# Fitting a minibinder to HMP-PP phosphatase

The starting design was an 83-residue minibinder whose four helices lay against bacterial HMP-PP phosphatase. Every structure and binding effect described here was computed, not measured.

Target: MKKILFSDIDGTIAKDNLPITYKDQEAVKKLRTQGHYFSFCTGRNIQETKLVTPHFEYDYLVLNNGAMIVDQNDQVLYRKQIKNEIAKEILKESYQKYPYLNYTFFDGQQTYGYINQKTCILTENGYQEIAGDFLEILDHTQDDIDIVCAFHPQEKLDEILEIQKQIHQKYVGIHATLNVVYLDITVDCTKGSGLKKLCSLLDQEVISYCIGDSYNDLDMFKKADHAYTFNRVEKQIKEKTEKQVDYVYEVINDMLEGG

Starting binder: SAYRRFKARQRANFRRLVRFLRDRGVDPGLLLLRGGRLSGYYIEAAVRWYERTLSPALAAALRREFARLVRDSARDYERYLAS

Structure prediction before any mutation:
Amino acid sequence: MKKILFSDIDGTIAKDNLPITYKDQEAVKKLRTQGHYFSFCTGRNIQETKLVTPHFEYDYLVLNNGAMIVDQNDQVLYRKQIKNEIAKEILKESYQKYPYLNYTFFDGQQTYGYINQKTCILTENGYQEIAGDFLEILDHTQDDIDIVCAFHPQEKLDEILEIQKQIHQKYVGIHATLNVVYLDITVDCTKGSGLKKLCSLLDQEVISYCIGDSYNDLDMFKKADHAYTFNRVEKQIKEKTEKQVDYVYEVINDMLEGG
Amino acid sequence: SAYRRFKARQRANFRRLVRFLRDRGVDPGLLLLRGGRLSGYYIEAAVRWYERTLSPALAAALRREFARLVRDSARDYERYLAS
Repeated sequence: MKKILFSDIDGTIAKDNLPITYKDQEAVKKLRTQGHYFSFCTGRNIQETKLVTPHFEYDYLVLNNGAMIVDQNDQVLYRKQIKNEIAKEILKESYQKYPYLNYTFFDGQQTYGYINQKTCILTENGYQEIAGDFLEILDHTQDDIDIVCAFHPQEKLDEILEIQKQIHQKYVGIHATLNVVYLDITVDCTKGSGLKKLCSLLDQEVISYCIGDSYNDLDMFKKADHAYTFNRVEKQIKEKTEKQVDYVYEVINDMLEGG
Repeated sequence: SAYRRFKARQRANFRRLVRFLRDRGVDPGLLLLRGGRLSGYYIEAAVRWYERTLSPALAAALRREFARLVRDSARDYERYLAS
């Protein structure tokens, strides 16, 4: 039976200052050569994910915490966006109250940022400063918004938690996911709902495996057939998985040995 | 814990790269995106951007400091796994 691996990126296959794990790259290639699927399942938007995808083959990407799914040719299979006026309201109100926070938004084509009080765009080489005013760029944006992110430049949480609370109190169908110090704001989706959505779009039944490292992966663990995490994470996260490993390639080894 | 000590060393290695830039009058803002998130892929992307804007000598020195960051971080991880 065909299998699919859903892998988180940050804290999972891309860890701290560490280089690409060669065995992870080779295992993903082997998994696909054996006729199985590989997908990232991440809070990153597609531009942020493209900083990693040059190092890995993939069949699908589950992006924006489940709100966007693309195939291996980056053709969109599923997409949910925050209505333009709602995303603008969220960003403007947060900016007015907390002008010292960093903000980004992705409109489906470009990620714009207000980072360290500078207007910037995301490129293939990271964020780069551009001319112009962040709020003017936002005002002239006509598209609905795939994801908004807010984070404190000094990794403080008080303002971030207050924004999360206000969003959940004020908006139906909008979810603010906390990933360590980053607040990702999307329509009401999770990595787990994205995993299920992708599996439902496939033309055959699959056995789903997943691997992740943090609390925003818990719904993914619940919804996959087989959930893995790392020996290094908190006990509360380990308890929600069937096996703990040190590298993603170990999950693939289990998948190919009949697991 | 051993993992917390590993994370502390990772942050120290990263701060050394930030200090390298600051000591030479280069704004490290690109490295500080997302609160100093310590991912090798993101750090290298930022380093590639700096290399295109810096003098050849400084770009070469930055590449060497990045290589040192990666080596020290890999060593620290191996020590953690052995603990």

Binder Q10, L38, G40 and S73 hydrogen-bonded to the target loop carrying D16 and N17. On one side, binder helix 2 reached target Y127 and Y182; on the other, helices 1 and 4 met target R232. Each mutant was made from the baseline, the best design so far, and all mutations were in the binder.

## The central loop and its flanks

The first mutant combined L30→F and G36→A. Binder L30 had rested on target Y127, while G36 grazed target E155 and Y182. Against the baseline, predicted binding was equivalent. The phenylalanine also reached target Q128, apparently to little benefit, and the alanine found no steady partner.

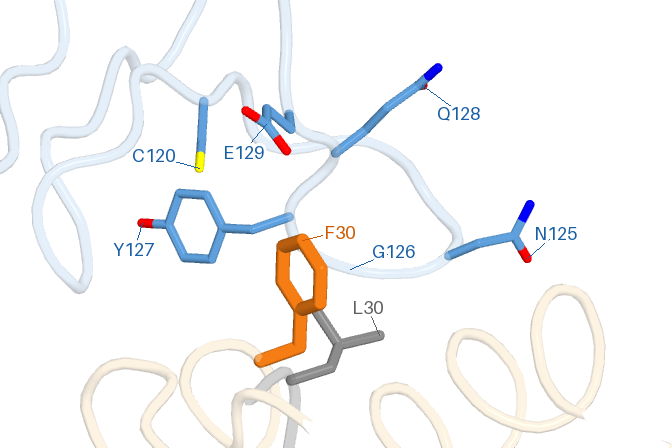
L30→F near target Y127 and Q128, with the old side chain gray, the new one orange and target residues blue. In every panel, a dashed line is a polar contact in that particular model; a bond that most other predictions lack is treated as absent in the text.

Next came L69→Q and Y77→D. The leucine had touched target N17; the tyrosine had lain against target K15, L18 and Y247 and hydrogen-bonded to R232 and D246. Modeling suggested a large loss of affinity. No reliable pose emerged, so contacts could not show which mutation was responsible.

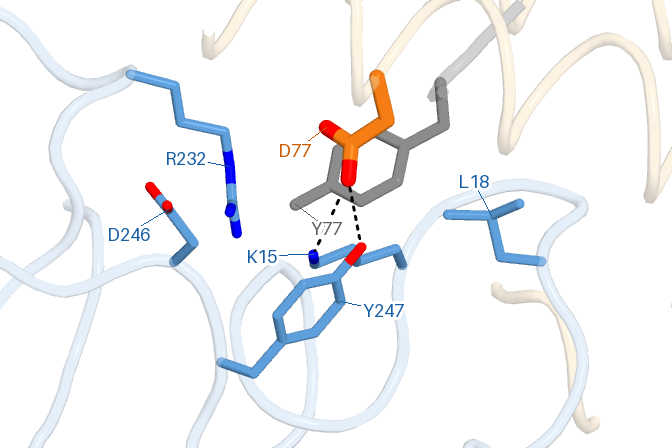
Y77→D with target K15, L18, R232, D246 and Y247.

L30→F, beside target Y127, was then paired with G40→L, where the glycine had a backbone hydrogen bond to target D16. Had the binder taken on both, the expected result would have been little change in binding. Binder F30 moved to target Q128, and binder L40 kept the bond while covering target N17, L18 and P19. Neighboring binder Y41 lost target A14 and H55, perhaps offsetting that packing.

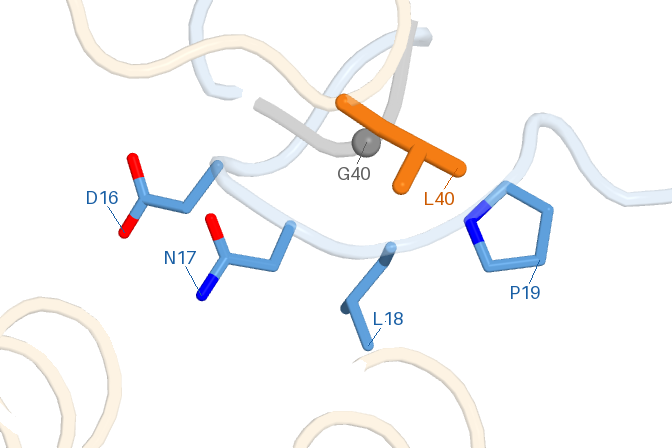
G40→L beside target D16, N17, L18 and P19.

Y41→P and S73→N replaced a ring nestled among target A14, I20, V52 and H55 and a serine hydrogen-bonded to target N17. With these in place, the binder was predicted to bind far more loosely. Its placement became uncertain. Proline may have distorted helix 3, or asparagine crowded the target loop.

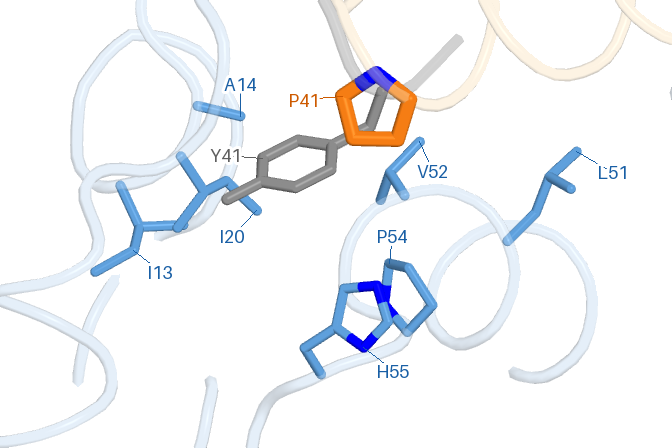
Y41→P among target A14, I20, V52 and H55.

Q10→E and E78→W altered a glutamine that touched target D16 and hydrogen-bonded to N17, and a glutamate that skimmed target Y247. Relative to the baseline, computed binding was far worse. No dependable complex formed; repulsion between the new carboxylate and target D16 was one possible cause.

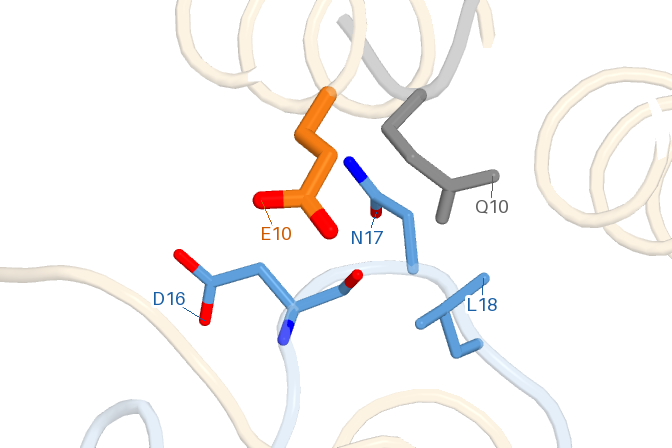
Q10→E beside target D16, N17 and L18.

L38→Y and I43→A both lay by target N17, which the leucine had bonded backbone to backbone and the isoleucine had only brushed. Modeling suggested that the binder lost affinity. The tyrosine lost that bond and the alanine made no lasting contact, so the bulky ring may have displaced the binder's loop.

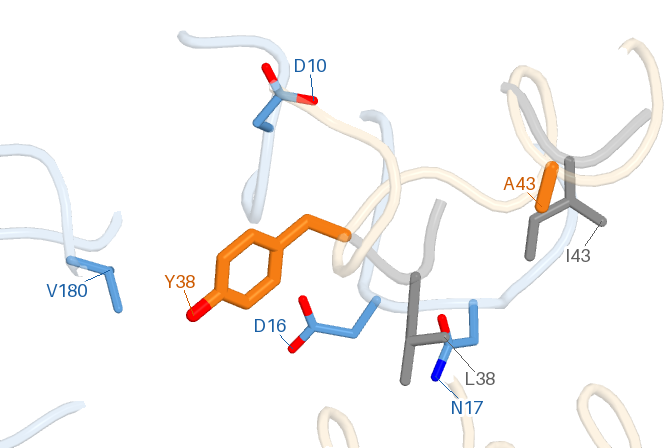
L38→Y and I43→A with target D10, D16, N17 and V180.

N13→L changed a residue scarcely touching target N17, and its partner L33→E changed one seated on target I115 and Y127. Taking on both would have brought a large predicted loss of binding. The mutant could not be placed confidently, plausibly because burying a charge against that hydrophobic patch was costly.

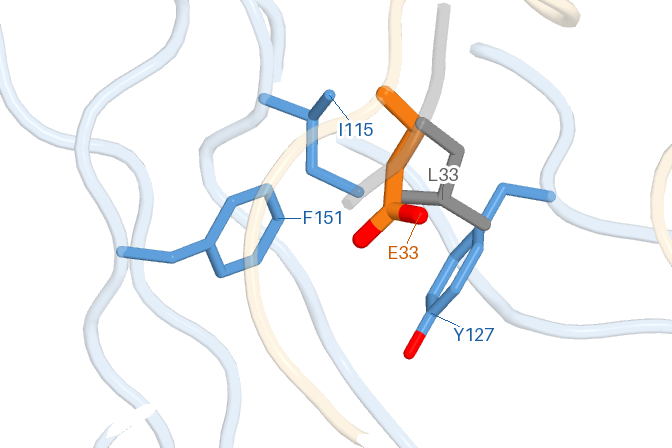
L33→E, laid onto the earlier design's pose, near target I115, Y127 and F151.

G40→H and Y77→I revisited the glycine bonded to target D16 and the tyrosine spanning target K15, L18 and Y247. With both adopted, the modeled binder bound about as before. The histidine covered target L18 and P19 and bonded to the N17 backbone, while the isoleucine touched only target K15. Either the tyrosine was dispensable or the histidine compensated.

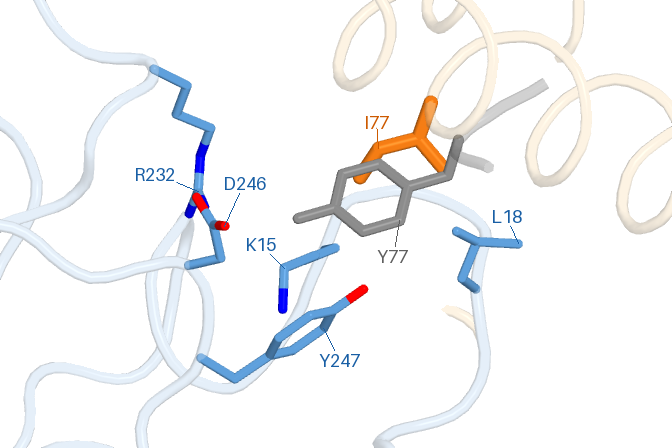
Y77→I with target K15, L18, R232, D246 and Y247.

L30→F, by target Y127, returned with Y41→L, in the pocket lined by target A14, I20, V52 and H55. Predicted binding was worse than the baseline's. The phenylalanine added target N125 and G126, but the leucine fell short of target H55. Since L30→F had been tolerated in other mutants, poorer filling of the pocket seemed the likelier cause.

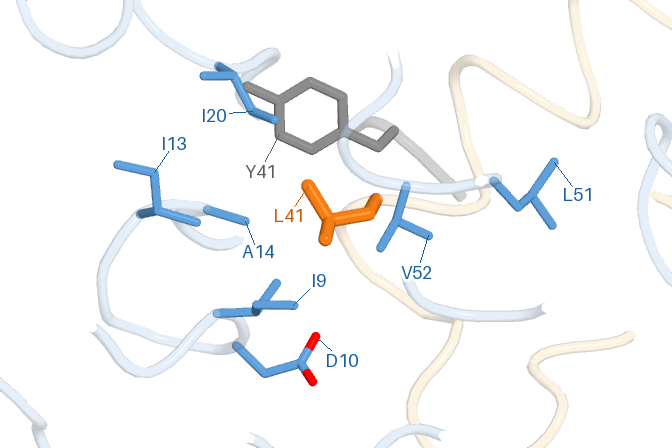
Y41→L among target A14, I20, L51 and V52.

## Around target K15, D16 and N17

P28→D and Y77→E changed a proline with no steady target contact and, again, the tyrosine over target K15. Modeling suggested that the binder gained affinity, and this mutant became the baseline. The glutamate formed a salt bridge with target K15, while the aspartate remained unpartnered. Charge pairing may have helped, though neither mutation was tested alone, and binder R34 also gained a salt bridge to target D10.

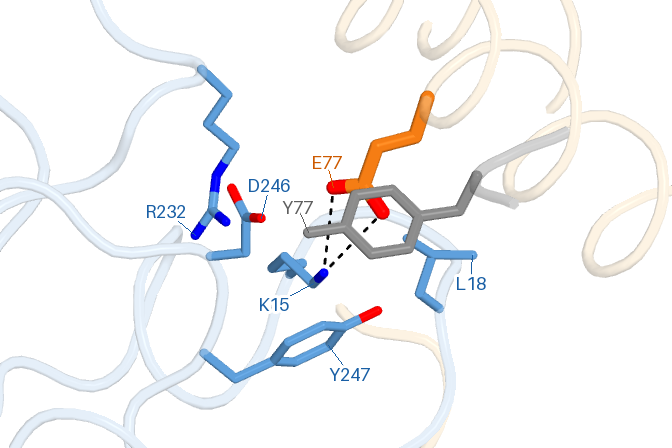
Y77→E with target K15, L18, R232, D246 and Y247.

L38→V and Y80→M followed. The leucine had its backbone bond to target N17, and the tyrosine leaned on target R232 and bonded to its backbone. Had the binder taken them on, binding was expected to stay about the same. Valine kept the bond and methionine kept the packing, suggesting that the backbone mattered most at binder position 38.

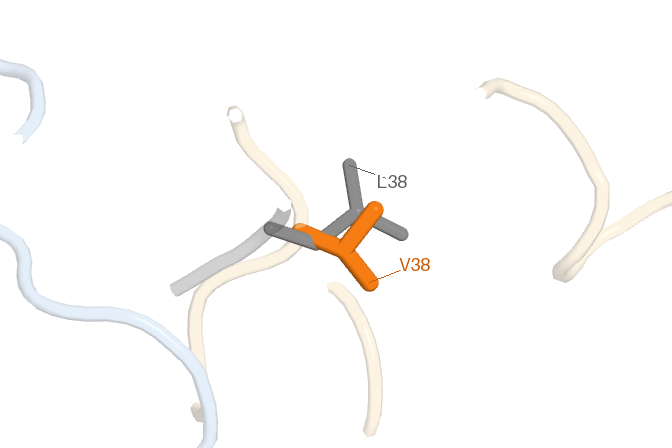
L38→V, with no target residue close enough to be drawn.

R37→Y and L69→I replaced an arginine that paired with target D16 and rested on Y182, and the leucine against target N17. Once they were introduced, predicted binding was looser. Isoleucine preserved its contact, whereas tyrosine merely lay against target D10. Removing a positive charge from these acidic surroundings probably hurt.

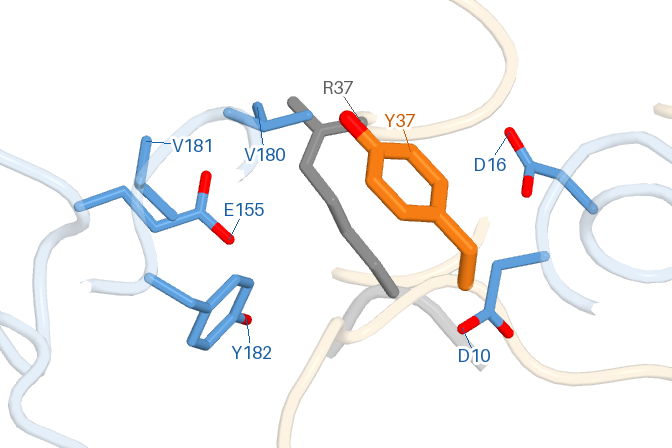
R37→Y near target D10, D16 and Y182.

I43→V and S73→L changed an isoleucine grazing target N17 and a serine that hydrogen-bonded to it and touched target L18. Against the baseline, the prediction was far worse. The pose shifted, valine made no steady contact, and leucine met target N17 without a hydrogen bond. As with S73→N, a larger side chain may not have fitted.

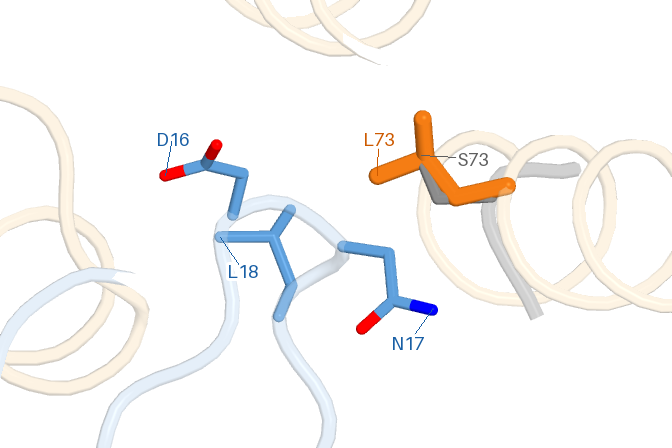
S73→L beside target D16, N17 and L18.

## From binder helix 2 into helix 3

L33→V came with R34→Y. The leucine had rested on target Y127; the arginine had formed salt bridges with target D10 and E48 but sat near positively charged R44. Modeling suggested a gain in affinity, making this the new baseline. Valine settled on target I115, while tyrosine lay against target L51 and hydrogen-bonded to the T123 and G126 backbones. Relieved repulsion and new packing may together have outweighed the lost salt bridges.

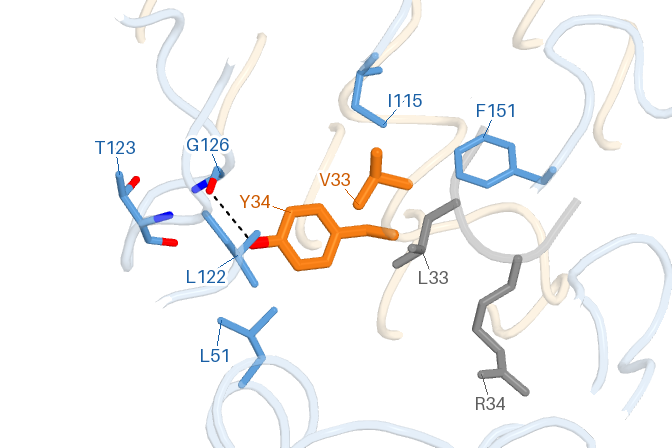
R34→Y and L33→V, with the old binder laid onto the new pose, near target L51, I115, T123 and G126.

S39→N and G40→L altered a serine hydrogen-bonded to target D10 and A14, and a glycine whose backbone now bonded to target K15 and L18. Taking on both was predicted to improve binding, and they were kept. Asparagine retained the bond to target D10, and leucine covered target N17, L18 and P19. Because an earlier mutant with G40→L had been neutral, the gain may have depended on N39 or on the binder's intervening mutations.

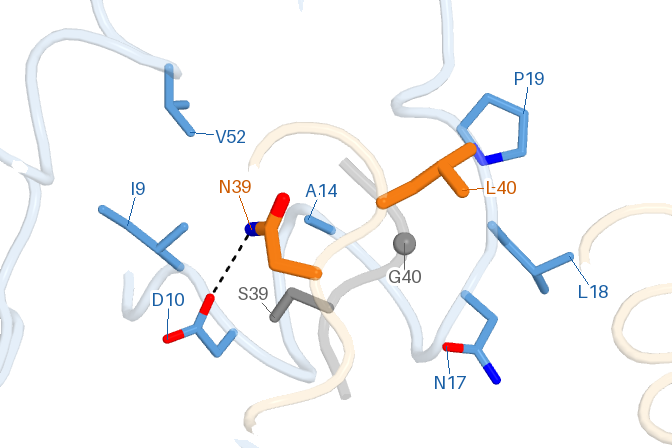
S39→N and G40→L with target D10, A14, N17, L18 and P19.

## The whole interface

The best design carried P28→D, L33→V, R34→Y, S39→N, G40→L and Y77→E. It was predicted to bind far better than the start, with a confidently modeled interface.

Final binder: SAYRRFKARQRANFRRLVRFLRDRGVDDGLLLVYGGRLNLYYIEAAVRWYERTLSPALAAALRREFARLVRDSARDEERYLAS

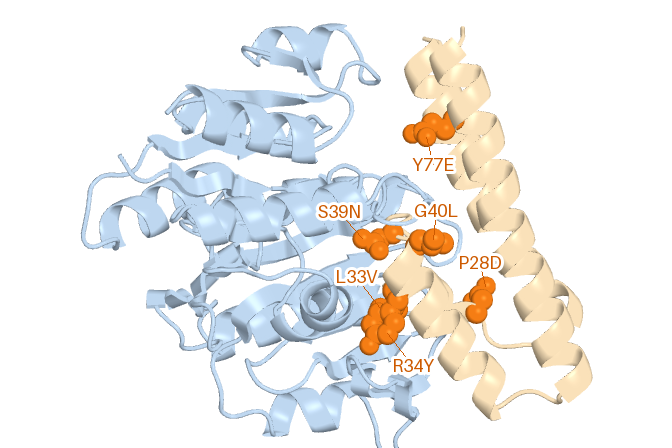
The final complex, with the target pale blue, the binder pale orange and side chains that differ from the start as orange spheres.

Because mutations came in pairs, preferences at single positions remained inferences. The predictions favored a close grip on the target's D16–N17 loop, using a neutral amide at binder position 10, a small serine at 73, an aliphatic residue preserving the backbone bond at 38, and asparagine with leucine at 39 and 40. Around that grip, they favored an aromatic ring at binder position 41, a compact hydrophobic residue at 33, tyrosine at 34, arginine at 37 among the target's acids, and glutamate at 77 facing target K15. They disfavored designs with acids at binder positions 10 or 33, tyrosine at 37 or 38, proline or leucine at 41, larger residues at 73, or L69→Q together with Y77→D.